Interviewer: The target is an mRNA interferase from Curtobacterium sp. Leaf261: MVIRRGDVHWARLTQTDGLVKRRPVLVVQADRFNRSRIGSVLVVPLTSNTAAGEYPGNVFVPSSVSGLARDSVVTTPEVRSLQRHEVDERIAELPLSLVRDVDRGLRLVLGL

The starting binder is a nanobody, numbered sequentially rather than by an antibody scheme: QVQLVESGGGSVQAGGSLRLSCAASGYIDSIYIMAWFRQAPGKGDERVAVILTGDGITNYADSVKGRFTISQDNAKNTVYLQMNSLKPEDTALYYCASYNRDPFGRNRRNWGQGTQVTVSS

Computed backbone of the complex, before any changes:
């Protein structure tokens, strides 16, 4: 399976209660690392709680663009490191304009 | 801080065309999505068209695909909805929405007041 920066995938995320839930995630790891033998992938989850869009750095994504059933928000502070085998099928390629908005959000929340 | 003003609504016979406009003002530099919605009598809101203002990528509801076209004029900070082959079921209040970032990076959603479209047979 090819993993590329800016793609939305299903992924298996462990929640605080220890249960594993399938969630959509945006790949934010640079492609030179995606093409390497590194076993991990940096991602940011999407949430259907669109009120999260009020938080600085988060990016609203309409369902028509994400391929998801509902509108969602990329939660840029919630960067996660997953094992490659926890990343499942690709849902969509996010348009470059939205990827740039995510980049601005990541810079904001990471102090870069 | 974004204001949206729709225009171009009116009455038209079935098969006709109308062009709606949505002019944006205020903190418009950070708008990244514009959309058209409609609300028909007795029904909920339907998002009929979306445009990503940076890429120009568009998407449409199935009910209007092939008949409606969203476009933008960046020089005028305006988006348009070209509505062709209109049907009586297209009768609705049409309003635009914008998604932008405020100076603190927060997402803001804004709505216009709407413009009425009436399609008679």
């Amino acid at each position: 399976m090819v993993i590329r920066r800016g793609d939305v995938h299903w992924a298996r995320l462990t929640q605080t209660d220890g249960l594993v839930k399938r969630r959509p995630v945006l790949v934010v790891q640079a492609d030179r690392f995606n093409r390497s033998r590194i076993g991990s992938v940096l991602v940011v989850p999407l949430t259907s709680n669109t009120a999260a869009g009020e938080y600085p750095g988060n990016v609203f994504v309409p369902s028509s663009v994400s391929g998801l059933a509902r509108d969602s928000v990329v939660t840029t502070p919630e960067v996660r490191s997953l094992q490659r085998h926890e990343v499942d099928e690709r849902i969509a390629e996010l348009p470059l304009s939205l990827v740039r908005d995510v980049d601005r959000g990541l810079r904001l929340v990471l102090g870069l | 801080q974004v204001q949206l003003v729709e225009s171009g609504g009116g009455s038209v016979q079935a098969g006709g065309s109308l062009r709606l406009s949505c002019a944006a003002s205020g903190y418009i530099d950070s708008i990244y999505i514009m959309a058209w919605f409609r609300q028909a009598p007795g029904k909920g809101d339907e998002r009929v068209a979306v445009i990503l203002t940076g890429d120009g990528i568009t998407n449409y509801a199935d009910s209007v695909k092939g008949r409606f076209t969203i476009s933008q004029d960046n020089a005028k900070n305006t988006v348009y909805l070209q509505m062709n082959s209109l049907k009586p079921e297209d009768t609705a209040l049409y309003y635009c929405a914008s998604y932008n970032r405020d100076p603190f990076g927060r997402n803001r959603r804004n709505w216009g007041q709407g413009t009425q479209v009436t399609v008679s047979s």

What does the site look like?

Designer: On the target, one stretch runs from Gly53 to Val65 and includes a short strand at Val59 and Phe60. Another runs from Pro95 into a helix bearing Ser97, Leu98, Asp101, Arg104 and Leu108, while a loop adds Asp71. Every structure and every verdict on binding here is computed, not measured.

Interviewer: What happens with I57F+F104H+N107R, in the binder's CDR2 and CDR3 loops?

Designer: The starting design, our parent, has no reliable placement on the target, so its residues have no assignable contacts. This mutant is computed to be unfavorable and is dropped. Its placement is also uncertain, leaving no structural explanation.

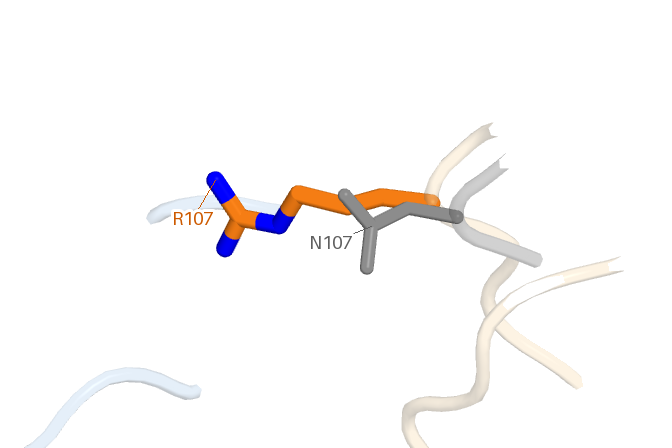
Binder mutation N107R, with the old binder laid onto the new pose, the old side chain gray and the new orange; target residues, blue elsewhere, are too distant to be drawn. The close-ups each come from a single predicted structure, whose polar contacts are dashed; the description keeps to bonds found in a majority of the models.

Interviewer: And I33P, in CDR1?

Designer: It is less likely to bind, by the model, and remains unplaced. Proline restricts the backbone and removes an amide hydrogen, which might disturb the loop.

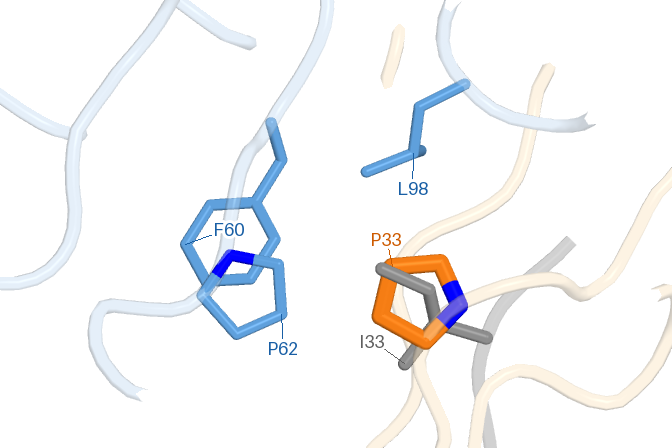
Binder mutation I33P with target Phe60, Pro62 and Leu98.

Interviewer: What about I33D+I57L+Y99M, one mutation in each binding loop?

Designer: The combination is computed to be unfavorable. It introduces a negative charge and removes an aromatic ring, but without a dependable pose neither can be blamed.

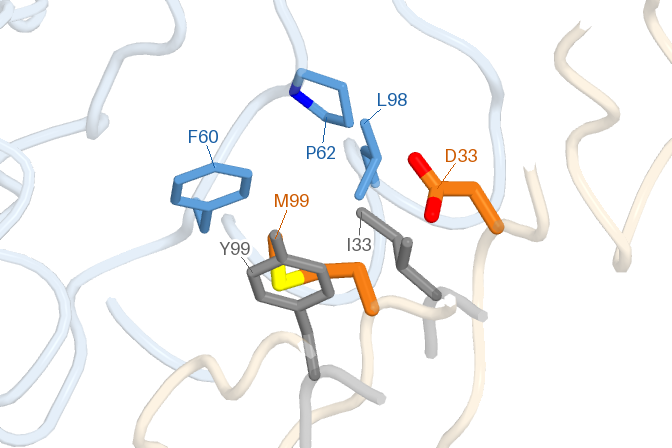
Binder mutations I33D+Y99M with target Phe60, Pro62 and Leu98.

Interviewer: How does G54T fare in CDR2?

Designer: By the model, it is less likely to bind than the parent. No clear pose emerges; possibly a branched side chain hinders a turn that glycine allows.

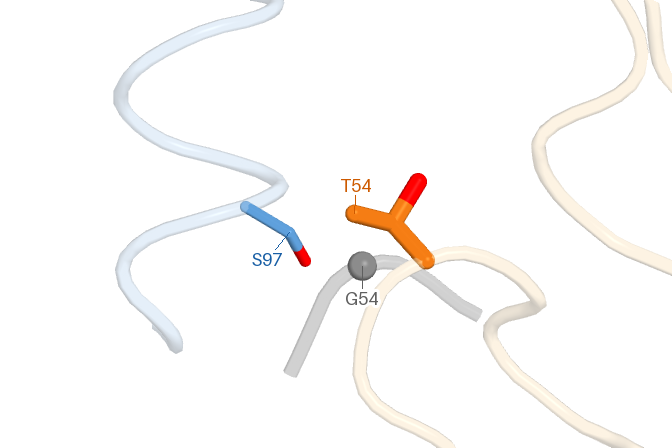
Binder mutation G54T with target Ser97.

Interviewer: What if L52F+R106K+R108G enlarges a CDR2 residue and replaces two CDR3 arginines?

Designer: That is computed to be unfavorable too. The binder's position is still unresolved, and so is the cause.

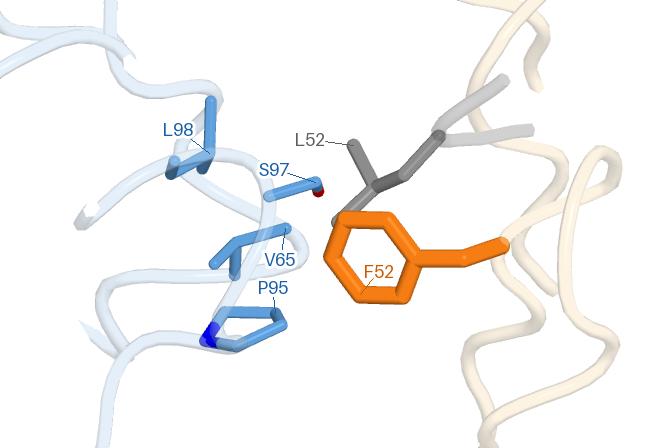
Binder mutation L52F with target Val65, Pro95, Ser97 and Leu98.

Interviewer: And I33L+D55S+R106P, which removes two charges?

Designer: This mutant is less likely to bind, by the model, again with no trustworthy contacts to interpret. The starting sequence remains the parent.

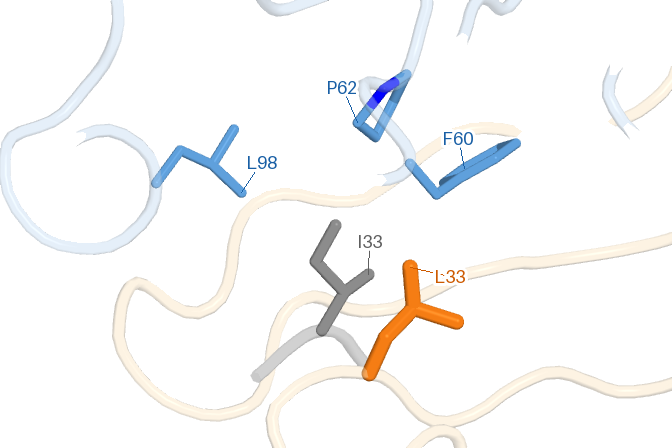
Binder mutation I33L with target Phe60, Pro62 and Leu98.

Interviewer: What does N59K do in CDR2?

Designer: The asparagine has no assignable partner. With lysine, the modelled interface improves greatly, and this mutant becomes the parent. The binder now takes a defined pose, with Lys59 lying against target Ser64 and Val65. Lysine makes no salt bridge here, so the benefit may come from its long side chain reaching a surface that asparagine cannot.

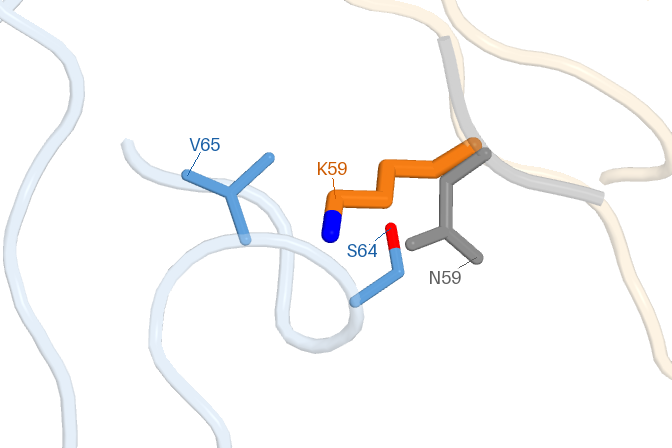
Binder mutation N59K with target Ser64 and Val65.

Interviewer: On that parent, what about F104M?

Designer: The binder's Phe104, in CDR3, only grazes target Pro56 and Leu108. The modelled interface is essentially unchanged, so the parent stays. Methionine grazes the same residues, suggesting that the ring contributes little. Meanwhile binder Arg101 trades its packing and salt bridge with target Asp101 for a hydrogen bond to the backbone of target Asn58.

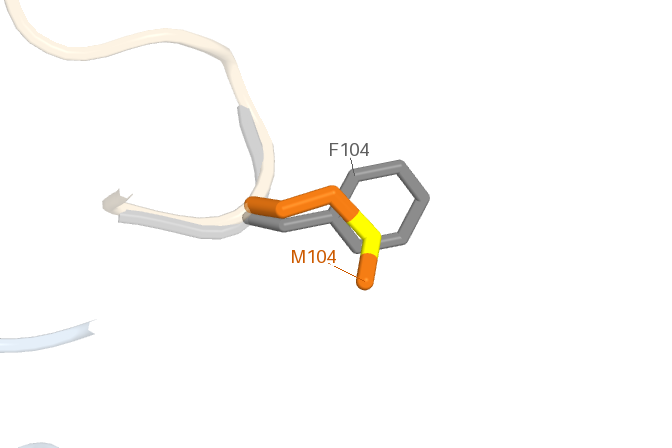
Binder mutation F104M, with no target residue near enough to draw.

Interviewer: And Y99N, also in CDR3?

Designer: Binder Tyr99 rests against target Phe60. The mutant is about as likely to bind, by the model, and is not adopted. Asparagine still meets Phe60, and the binder's framework Arg47 gains a hydrogen bond to target Ser63. An aromatic ring seems dispensable here.

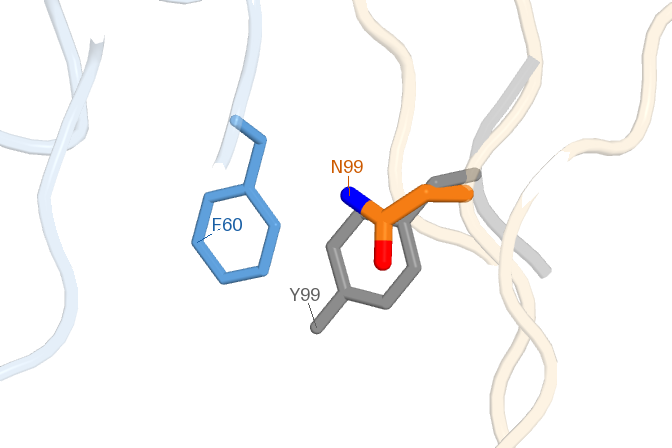
Binder mutation Y99N with target Phe60.

Interviewer: What comes of Y32K+F104Y+N107F?

Designer: Binder Tyr32, in CDR1, packs against target Val59, Leu98 and Asp101 and hydrogen-bonds to the Phe60 backbone. Binder Phe104 is peripheral, while Asn107 bonds to the backbone of target Gly53 and Asn58. The modelled interface deteriorates.

Lys32 exchanges the tyrosine's contacts for a salt bridge with target Asp101, and Tyr104 just brushes Pro56. Phe107 keeps the backbone-to-backbone bond with Gly53 and meets Phe60, but lacks asparagine's side-chain bonds. Binder Arg101 also stops packing against Asp101. The losses plausibly outweigh the gains, though no single mutation can be blamed.

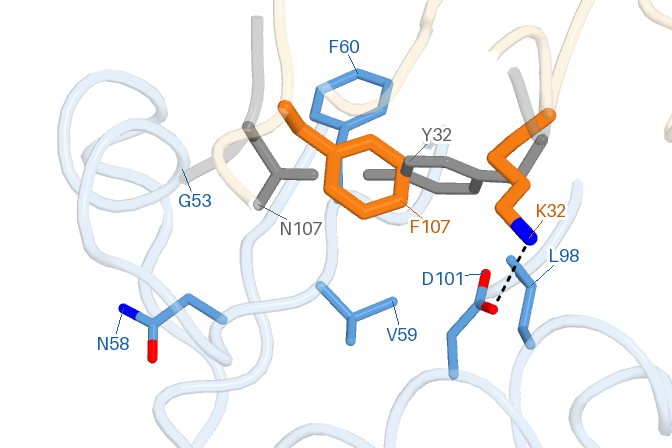
Binder mutations N107F+Y32K with target Gly53, Asn58, Val59, Phe60, Leu98 and Asp101.

Interviewer: How about Y32V+G54N+R101D?

Designer: Binder Tyr32 has those same contacts, and Gly54 skims target Ser97. Binder Arg101 forms a salt bridge with target Asp101, close to the like charge of target Arg104. The mutant is far less likely to bind, by the model, and loses its defined pose. Putting an acid opposite Asp101 while shrinking Tyr32 could explain that, but the mutation at 54 may contribute too.

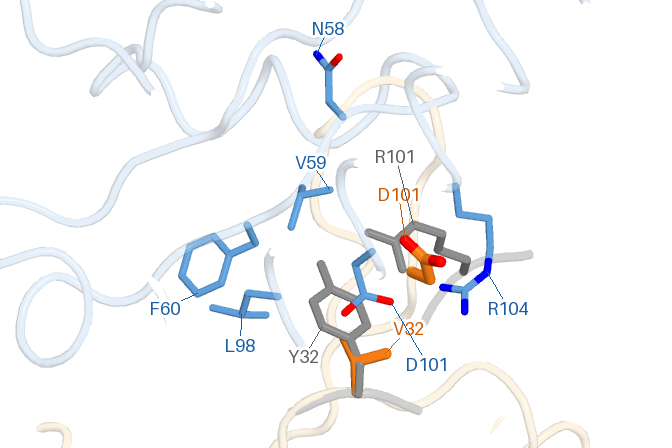
Binder mutations Y32V+R101D, laid onto the parent's pose, with target Asn58, Val59, Phe60, Leu98, Asp101 and Arg104.

Interviewer: And Y32K+I33T+G54Q?

Designer: Besides Tyr32 and Gly54, this replaces binder Ile33, which sits against target Pro62. It is computed to be strongly unfavorable. Lys32 pairs with target Asp101 but lies near positive Arg104, Thr33 hardly reaches Pro62, and Gln54 only skims Ser97 and Arg100. Binder Arg101 loses its salt bridge. New hydrogen bonds appear elsewhere, but apparently do not make up for changes such as the thinner CDR1 packing.

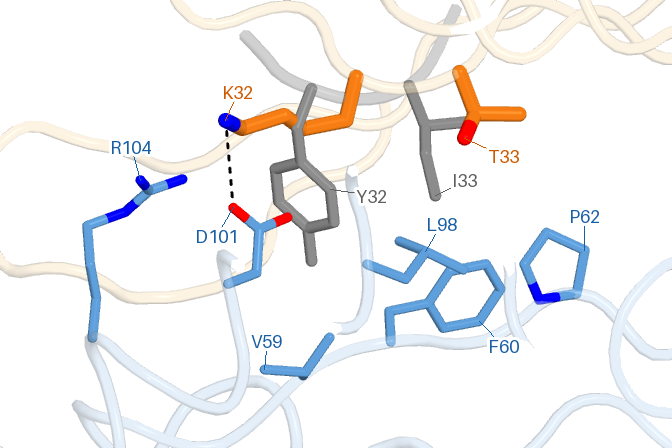
Binder mutations Y32K+I33T with target Val59, Phe60, Pro62, Leu98, Asp101 and Arg104.

Interviewer: What happens with I57V+G105L+N107T?

Designer: Binder Ile57 touches target Pro95, Gly105 makes a backbone-to-backbone hydrogen bond with target Gly57, and Asn107 holds target Gly53 and Asn58. The modelled interface improves, and all three mutations join N59K in the parent.

Val57 retains the Pro95 contact. Leu105 keeps the backbone bond and adds packing against target Arg104 and Leu108. Thr107 keeps its packing and backbone bond with Gly53, although asparagine's side-chain bonds are gone. Leucine's added nonpolar contact with the helix is the likeliest gain, but it is not tested alone.

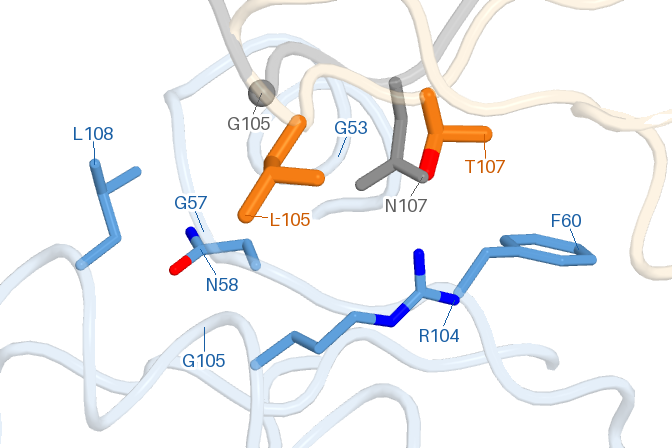
Binder mutations G105L+N107T with target Gly53, Gly57, Asn58, Phe60, Arg104, Gly105 and Leu108.

Interviewer: What about L52F+K59N+T107N, which restores two starting residues?

Designer: Binder Leu52 nestles among target Val65, Pro95 and Leu98, Lys59 lies against Ser64 and Val65, and Thr107 holds Gly53. The modelled interface deteriorates sharply, and no reliable pose remains. Losing Lys59 is the natural suspect, given what N59K does alone, though phenylalanine might also crowd the patch that leucine fits.

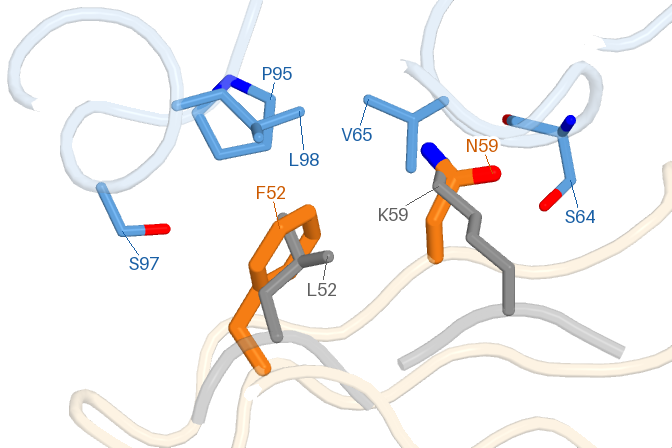
Binder mutations L52F+K59N with target Ser64, Val65, Pro95, Ser97 and Leu98.

Interviewer: And Y32A+R101L+T107E?

Designer: In this parent, binder Tyr32 touches target Leu98 and bonds to the Phe60 backbone. Binder Arg101 bonds to the backbone of target Asn58, and Thr107 to that of Gly53. By the model, the mutant is much less likely to bind. It cannot be placed with confidence, perhaps because neither alanine nor leucine offers a side-chain hydrogen bond. The glutamate's share is unknown.

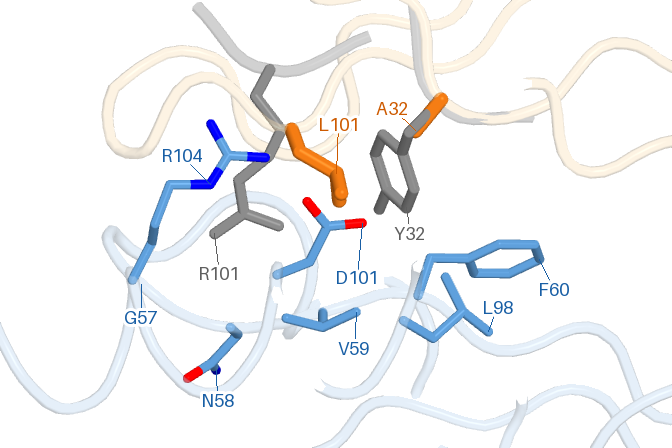
Binder mutations R101L+Y32A, laid onto the parent's pose, with target Gly57, Asn58, Val59, Phe60, Leu98, Asp101 and Arg104.

Interviewer: How does I33Y+D55Q+R108W fare?

Designer: Binder Ile33 packs against target Phe60 and Pro62, Asp55 hydrogen-bonds to both the side chain and backbone of target Ser97, and Arg108 lightly touches target Glu54. The set is computed to be highly unfavorable, and the pose becomes uncertain. Tyrosine may be too bulky, and the longer, neutral glutamine may miss the Ser97 bonds, but these effects cannot be separated from the tryptophan's.

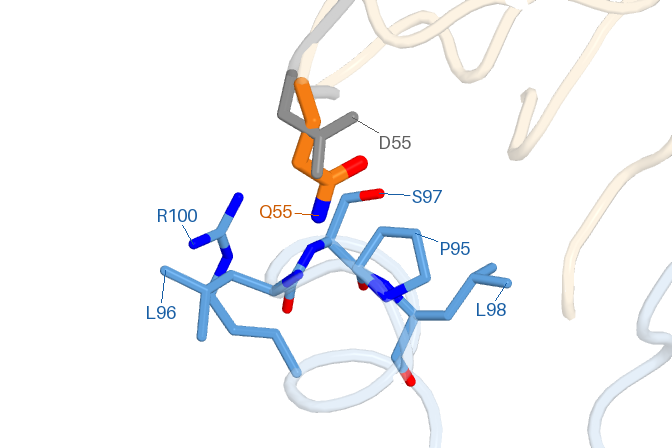
Binder mutation D55Q, laid onto the parent's pose, with target Pro95, Leu96, Ser97, Leu98 and Arg100.

Interviewer: What does G54A do by itself?

Designer: Binder Gly54 makes only glancing contact with target Ser97 and Arg100. The modelled interface deteriorates, so glycine stays. Ala54 still skims Ser97, while nearby binder Leu52 loses its packing against target Val65. Even a methyl group may shift this loop, which would fit the earlier result for threonine.

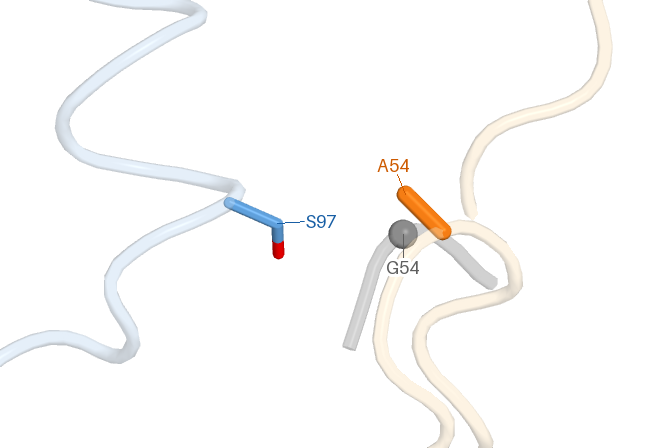
Binder mutation G54A with target Ser97.

Interviewer: And Y32R+N100A+F104M?

Designer: Binder Tyr32 engages target Phe60 and Leu98, Asn100 has no consistent partner, and Phe104 brushes target Pro56, Gly57 and Leu108. This mutant is more likely to bind, by the model, and becomes the parent.

Arg32 replaces the tyrosine's contacts with a salt bridge to target Asp101, while Ala100 and Met104 add no contacts. Binder Arg101 gains a bond to the backbone of target Asp101, and Leu52 loses target Val65. Lysine at 32 makes the same bridge in two mutants computed to be unfavorable, so charge alone is not the explanation. Arginine's shape may suit better, or the accompanying mutations may decide it.

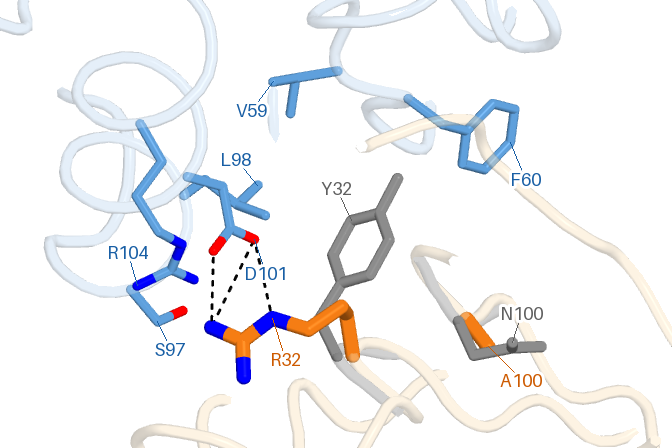
Binder mutations Y32R+N100A with target Val59, Phe60, Ser97, Leu98, Asp101 and Arg104.

Interviewer: Which design comes out best overall?

Designer: That one, carrying Y32R+I57V+N59K+N100A+F104M+G105L+N107T. Its predicted interface is confident, and by the model it is far more likely to bind than the start. Its sequence is: QVQLVESGGGSVQAGGSLRLSCAASGYIDSIRIMAWFRQAPGKGDERVAVILTGDGVTKYADSVKGRFTISQDNAKNTVYLQMNSLKPEDTALYYCASYARDPMLRTRRNWGQGTQVTVSS

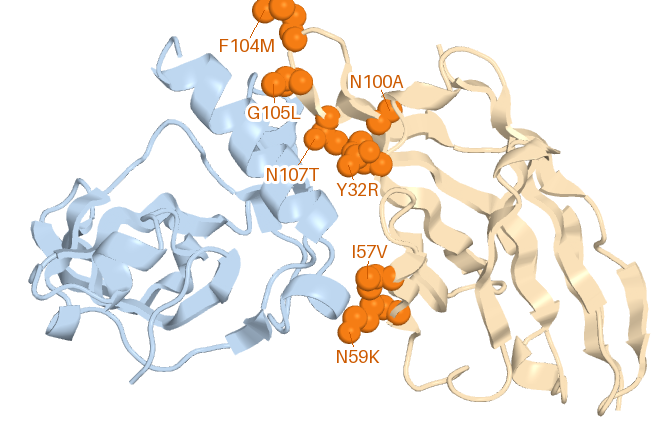
The whole final complex, with the target pale blue, the binder pale orange and side chains that differ from the start as orange spheres.

Interviewer: So what does this target want from a binder?

Designer: The predictions most clearly favor lysine at binder position 59, against target Ser64 and Val65, the only gain traced to a single mutation. Elsewhere in CDR2, they favor aliphatic residues at 52 and 57 against target Pro95, glycine at 54, and aspartate at 55 to bond with target Ser97.

In CDR1, the favored design puts isoleucine at 33 on target Phe60 and Pro62, and arginine at 32 opposite target Asp101. Its framework Arg47 adds a salt bridge to target Asp71. In CDR3, Arg101, Leu105 and Thr107 hydrogen-bond to the target backbone at Gly53, Gly57 and Asn58, with the leucine also covering target Arg104 and Leu108. Binder Arg106 rests on target Glu54 and Pro56. Binder positions 99 and 104 appear not to need their rings.

The predictions argue against returning to asparagine at 59, adding a side chain at 54 or putting proline at 33. More tentatively, since those mutations come in groups, they disfavor small residues at 32, polar or bulky ones at 33, phenylalanine at 52, and replacing the binder's Asp55 or Arg101.